The target was a kringle domain of pig (Sus scrofa) plasminogen, the precursor of the clot-dissolving enzyme plasmin. The site lay mostly on loops, where a hydrophobic patch was flanked by charged residues, and extended to aromatic residues on nearby strands.

Target sequence: CKTGNGKNYRGTTSKTKSGVICQKWSVSSPHIPKYSPEKFPLAGLEENYCRNPDNDEKGPWCYTTDPETRFDYCDIPEC

Starting design, a helical minibinder of 72 residues: SERERRARLAFYGRLLELIEEARHSERGLLLLASIFAAFVRRVGEETDDEVRRARDQVHFRLAQEMRPFKNQ

The predicted pose of the binder on its target:
Amino acid sequence: CKTGNGKNYRGTTSKTKSGVICQKWSVSSPHIPKYSPEKFPLAGLEENYCRNPDNDEKGPWCYTTDPETRFDYCDIPEC
Amino acid sequence: SERERRARLAFYGRLLELIEEARHSERGLLLLASIFAAFVRRVGEETDDEVRRARDQVHFRLAQEMRPFKNQ
Repeated sequence: CKTGNGKNYRGTTSKTKSGVICQKWSVSSPHIPKYSPEKFPLAGLEENYCRNPDNDEKGPWCYTTDPETRFDYCDIPEC
Repeated sequence: SERERRARLAFYGRLLELIEEARHSERGLLLLASIFAAFVRRVGEETDDEVRRARDQVHFRLAQEMRPFKNQ
């Protein structure tokens, strides 16, 4: 679960609200990430888990494994 | 040590100034993010609350200023 916009969410949900599997934060295919664990080591960008490194008001998100969709939001329940 | 503590605070303060100057420059922000990340990895865990808050502020500003470039 998340609180607020989920900037501190550290759970293991790894798919978007539409069911698409998240791309790993550490890889650059299909999408080259602007937010990566190399550049933002404190943002919790682990594996392919939904995260909110840019404090987006819409909540945790991820780059997607769908080449047609660069990123999308995840459906993380409130605590 | 107190000397190390002051040096870290000064470093994070300078990074914040540079981030402000580089806002709207993706290349500048990415360079600063790389410098910050390398420093964080080198020094390891920050145990002093004030230093940790300053570090976190730098990280937050870099991440926030990069938001316009997220979809590119």

All structures and outcomes here came from computational prediction, and none was measured in an assay.

At the start, the binder's second helix lay against target Lys34 and the loop from Pro37 to Leu42. Its third helix covered target Tyr35, Phe40 and Leu42. Near that helix's end, binder Lys70 rested against target Tyr35, Trp61 and Phe71 and formed salt bridges with Asp54 and Asp56. This design served as the first lead.

## Trial 1

Ala37Gly, His59Gln and Asn71Asp together left predicted affinity about the same, and were not kept. Without its methyl group, binder position 37 in the second helix only grazed target Lys39 and Pro41, while binder Phe36 moved from target Leu42 to Pro41. In the third helix, binder Gln59 preserved histidine's hydrogen bond to the target Leu42 backbone, as an amide readily can. Loop residue Asp71 of the binder still touched target Phe71.

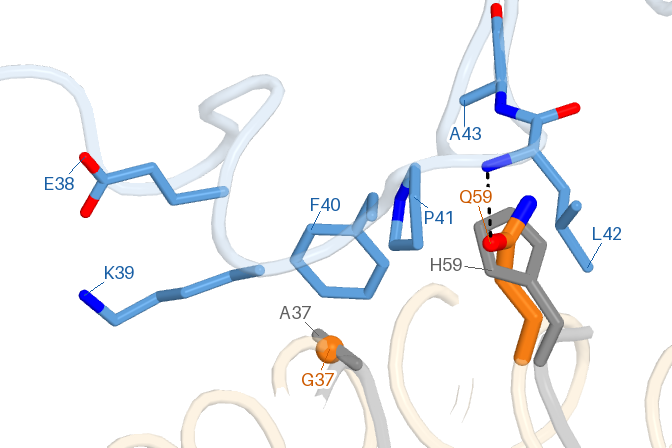
His59Gln and Ala37Gly beside target Glu38 to Ala43, with old side chains gray, new ones orange and target residues blue. Throughout, dashed lines are the polar contacts of just the one model drawn; only those that persist from model to model count as bonds in the text.

## Trial 2

Met66Trp, Arg67Trp and Lys70Tyr were predicted to weaken binding greatly. In the current lead, these third-helix residues were central: Met66 covered target Tyr35 and Phe40, while Arg67 and Lys70 paired with target aspartates. The variant could not be placed reliably. Replacing two positive charges with bulky rings probably suited this acidic region poorly, although no change was tested alone.

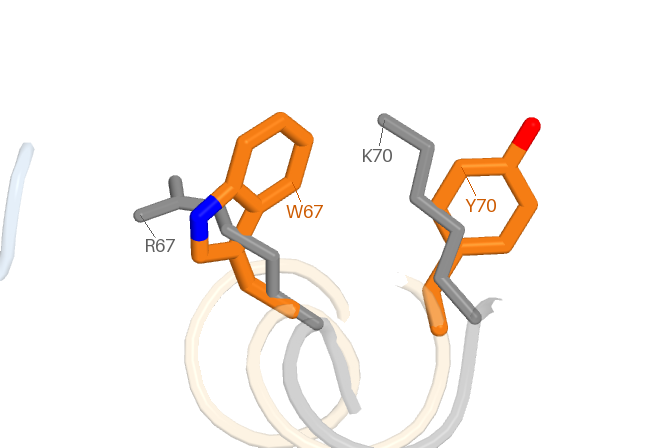
Lys70Tyr and Arg67Trp, with the old binder superimposed on the new pose and no target residue near enough to draw.

## Trial 3

With Leu30Glu, His59Gln and Asn71Asp, the design ranked slightly higher and became the current lead. Binder Leu30, in the second helix, had only brushed target Lys34 and Lys39, whereas glutamate formed a salt bridge with Lys39. Binder Gln59 kept histidine's contacts, Asp71 loosened from target Phe71, and binder Ser34 lost its hydrogen bond to target Lys39. Since the other two changes had appeared in the neutral first trial, the new charge pair was a plausible source of the gain.

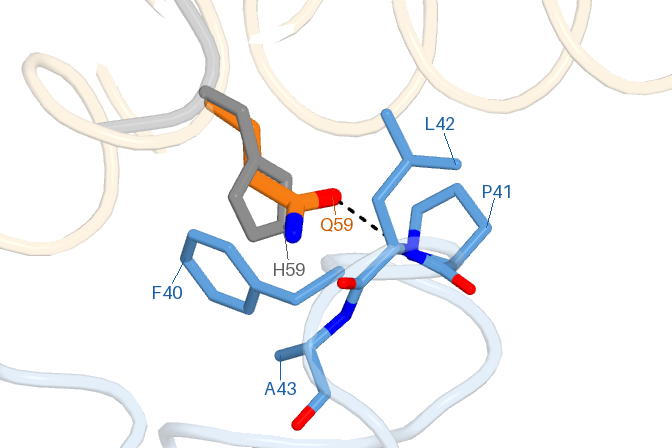
His59Gln beside target Phe40, Pro41, Leu42 and Ala43.

## Trial 4

Predicted affinity fell sharply with Glu30Trp, Arg55Trp and Gln59Leu. No dependable pose emerged to show new contacts. Tryptophan could not reproduce the salt bridge to target Lys39, nor could leucine's side chain hydrogen-bond to the target Leu42 backbone. Either loss may have mattered, as may the added bulk where binder Arg55 had leaned on that same leucine.

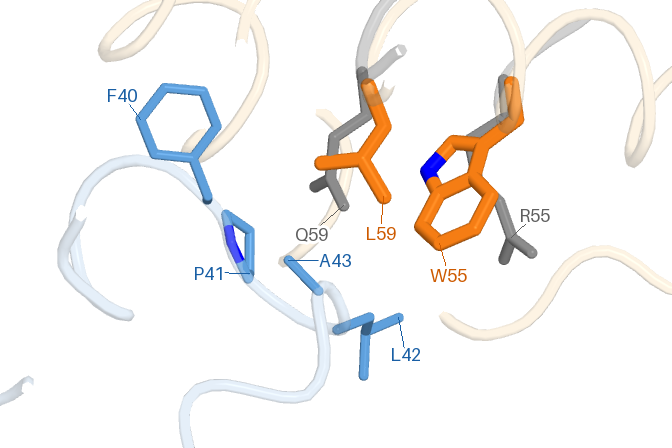
Gln59Leu and Arg55Trp with target Phe40 to Ala43.

## Trial 5

The variant carrying Ala37Val, Arg67Ile and Phe69Asp was expected to be a far weaker binder, and its placement was uncertain. Binder Arg67 had offered target Asp54 both a salt bridge and a hydrogen bond, which isoleucine's side chain cannot supply. Branched valine may also have crowded target Lys39 and Pro41. Binder Phe69 had scarcely reached target Lys34.

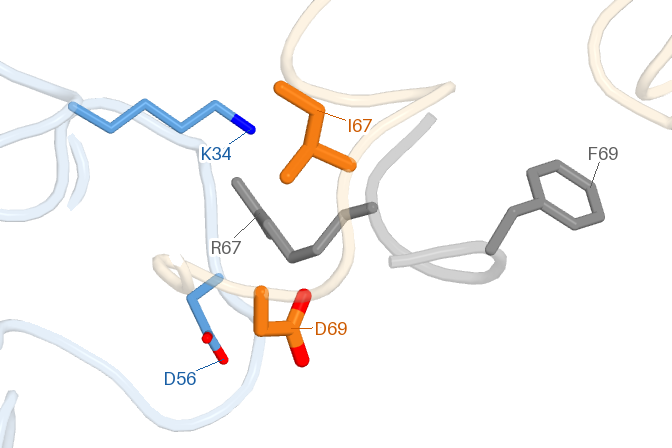
Arg67Ile and Phe69Asp with target Lys34 and Asp56, the old binder overlaid on the new pose.

## Trial 6

Leu62Trp alone ranked far lower than the current lead. Binder Leu62, in the third helix, had made only glancing contact with target Phe40, yet tryptophan left the complex without a well-defined arrangement. The large ring presumably did not fit, either against the target or within the binder. A lightly contacting position need not have room to spare.

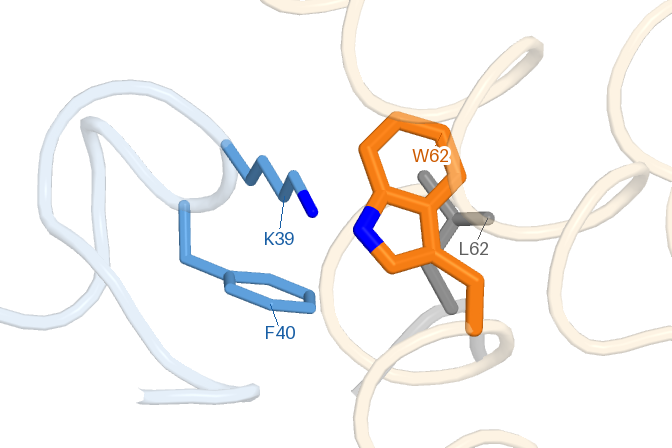
Leu62Trp near target Lys39 and Phe40.

## Trial 7

Glu30Leu, Gln59His, Phe60Glu and Asp71Asn made no appreciable difference to the ranking, so the current lead stayed. Three changes restored starting residues, and binder Leu30 touched target Lys39 without a salt bridge. In the third helix, binder position 60 traded contact with target Asn55 for a salt bridge to target Lys7. One charge pair may have compensated for the other.

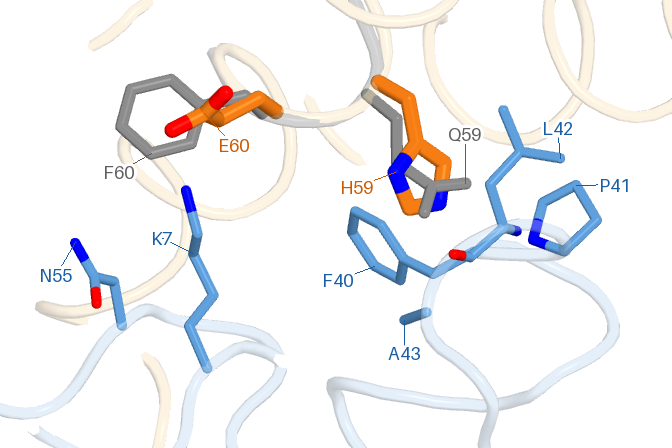
Gln59His and Phe60Glu with target Lys7, Asn55 and Phe40 to Ala43.

## Trial 8

Together, Glu26Trp, Arg55Val, Ala63Tyr and Asp71Trp were predicted to diminish binding severely. No trustworthy pose resulted. Binder Ala63 had sat against target Phe40, its backbone hydrogen-bonded to target Tyr35, so tyrosine may have been too large for so close an approach. The changes also removed binder Glu26, a charge partner of target Lys34, and shortened the side chain meeting target Leu42, leaving the cause unresolved.

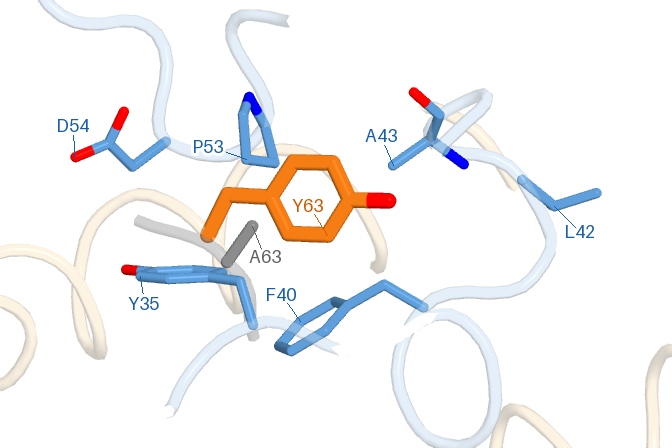
Ala63Tyr among target Tyr35, Phe40, Leu42, Ala43, Pro53 and Asp54.

## Trial 9

Predicted affinity rose with Ala7Glu, Thr47Arg and Phe60Glu, and all were carried forward. Binder positions 7, in the first helix, and 47, in a loop, had no consistent target contact before or after. Binder Glu60 gave up phenylalanine's contact with target Asn55 and here found no stable partner. Binder Glu30 and Ala33 gained packing against target Lys39, but the contacts did not clearly explain the improvement.

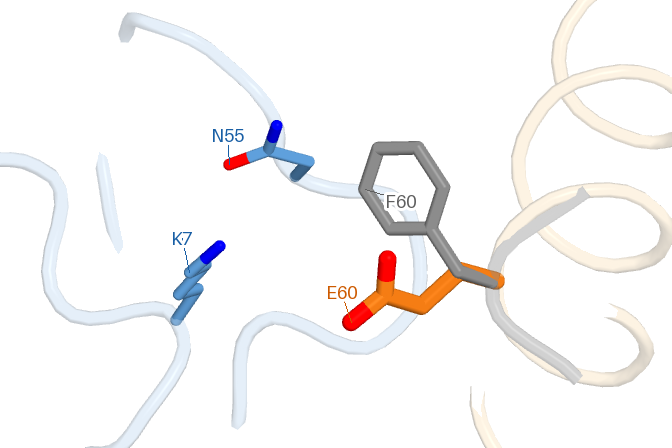
Phe60Glu with target Lys7 and Asn55.

## Trial 10

Phe36His, Val58Ala and Gln59His produced a design that ranked far lower and could not be positioned with confidence. Binder Phe36 had rested on target Leu42, whereas binder Val58 had no regular target contact. Histidine at position 59 had been tolerated earlier, so suspicion fell on the more polar ring at 36 or on lost internal packing at 58.

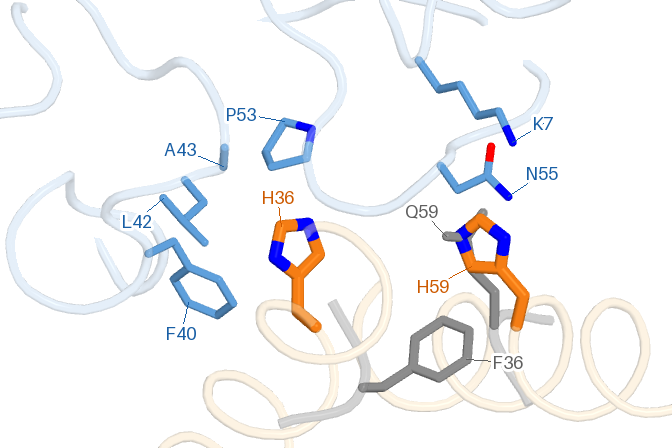
Gln59His and Phe36His with target residues including Phe40, Leu42 and Ala43, the old binder superimposed on the new pose.

## Trial 11

Ala37Gly, Arg53Ala, Gln57Leu and Gln64Glu were predicted to weaken binding and were dropped. Glycine again loosened contact with target Lys39 and Pro41 as binder Phe36 shifted toward Pro41. In the binder's third helix, positions 53 and 57 stayed out of steady contact, and Glu64 just reached target Asn55. An added acid near target Asp54 and Asp56 could have been unfavorable, but the contacts identified no clear cause.

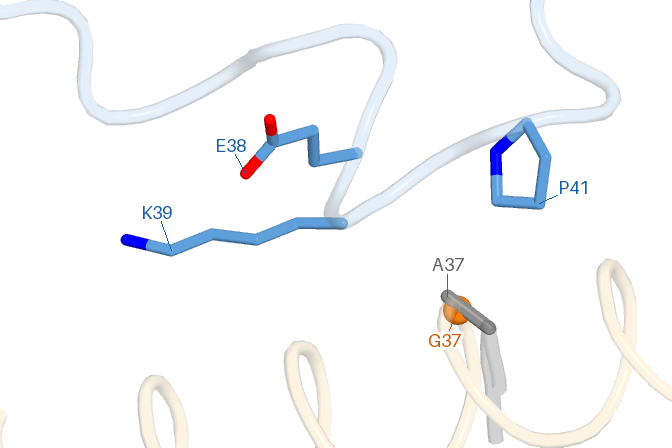
Ala37Gly beside target Glu38, Lys39 and Pro41.

## Trial 12

With Glu30Leu, Val58Ala and Gln59His, predicted affinity fell. Binder Leu30 lost glutamate's salt bridge and packing with target Lys39, a plausible cost. Binder His59 retained the hydrogen bond to target Leu42, and binder Ala58 made no lasting contact. Trial 10 shared the last two changes and fared far worse, which suggested that Phe36His had contributed much of that loss.

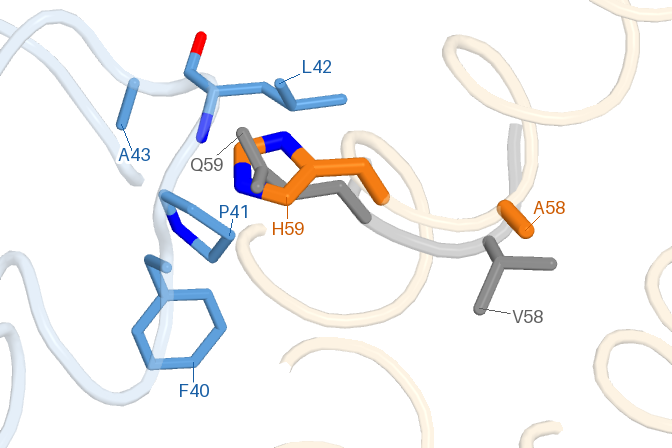
Gln59His and Val58Ala with target Phe40 to Ala43.

## Trial 13

The design with Glu26Ala, Ala37Gly, Arg42Glu and Glu45Pro was expected to be a stronger binder and became the current lead. Binder position 26 lost its salt bridge to target Lys34, but binder Glu30 took up that partner. With Gly37, binder Phe36 again moved from target Leu42 to Pro41, and binder Leu62 settled against target Phe40. Binder positions 42 and 45 had no persistent target contacts. Glycine had now accompanied neutral, lower and higher rankings, so it could not be given the credit.

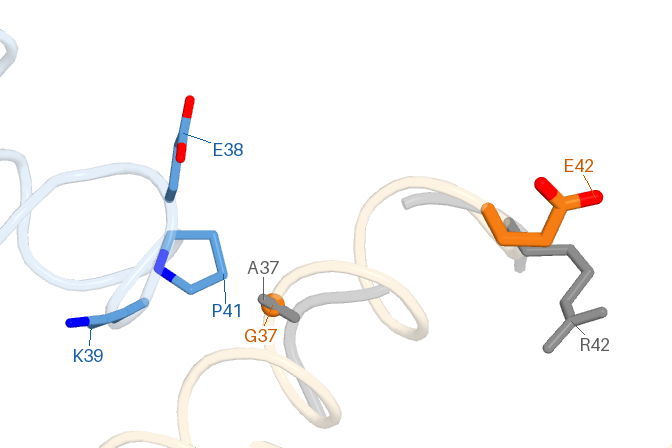
Ala37Gly and Arg42Glu with target Glu38, Lys39 and Pro41.

## Trial 14

Ser34Asp alone was predicted to boost binding slightly and was kept. This second-helix serine had hardly touched target Lys39, whereas aspartate lay against it and formed a salt bridge. The gain may have been small because the new acid also sat near target Glu38, and because binder Glu30 exchanged its own salt bridge with target Lys39 for simple packing.

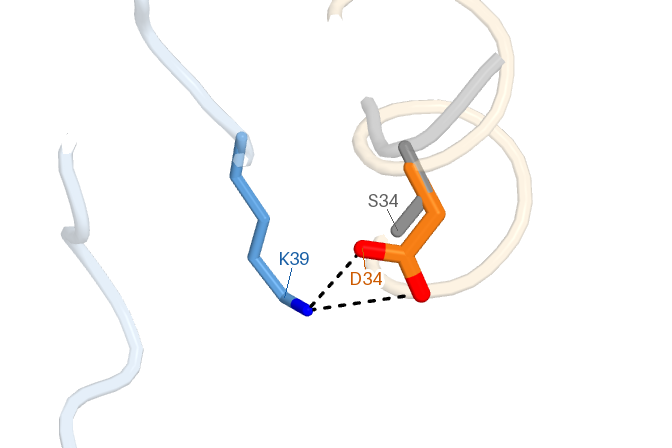
Ser34Asp beside target Lys39.

## The resulting design

The design from trial 14 was the best overall and ranked far higher than the start. It carried Ala7Glu, Glu26Ala, Leu30Glu, Ser34Asp, Ala37Gly, Arg42Glu, Glu45Pro, Thr47Arg, His59Gln, Phe60Glu and Asn71Asp.

Final sequence: SERERRERLAFYGRLLELIEEARHSARGLELLADIFGAFVREVGPERDDEVRRARDQVQERLAQEMRPFKDQ

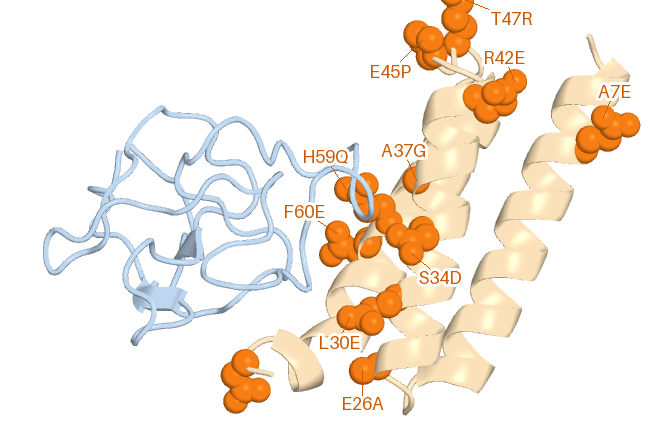
The final complex, with the target pale blue, the binder pale orange and side chains differing from the start as orange spheres.

## What the predictions favored

The predictions favored preserving the binder's third-helix core: positively charged Arg67 and Lys70 facing the target's aspartates and neighboring aromatics, and modestly sized hydrophobic Leu62, Ala63 and Met66 around target Phe40. Binder position 59 accepted glutamine or histidine as a hydrogen-bond donor to the target Leu42 backbone. Near target Pro41, the preferred designs held hydrophobic Phe36 and Val40 and a small residue at 37.

Around this core, the predictions favored acids facing target lysines. In the final complex, binder Glu30, Asp34 and Glu60 paired with target Lys34, Lys39 and Lys7, respectively, although only Ser34Asp was tested alone against a current lead. They argued directly against tryptophan at binder position 62. Less certainly, because the changes came in groups, they also argued against large aromatics at binder positions 63 and 66, a polar ring at 36, and removal of the positive charges at 67 and 70.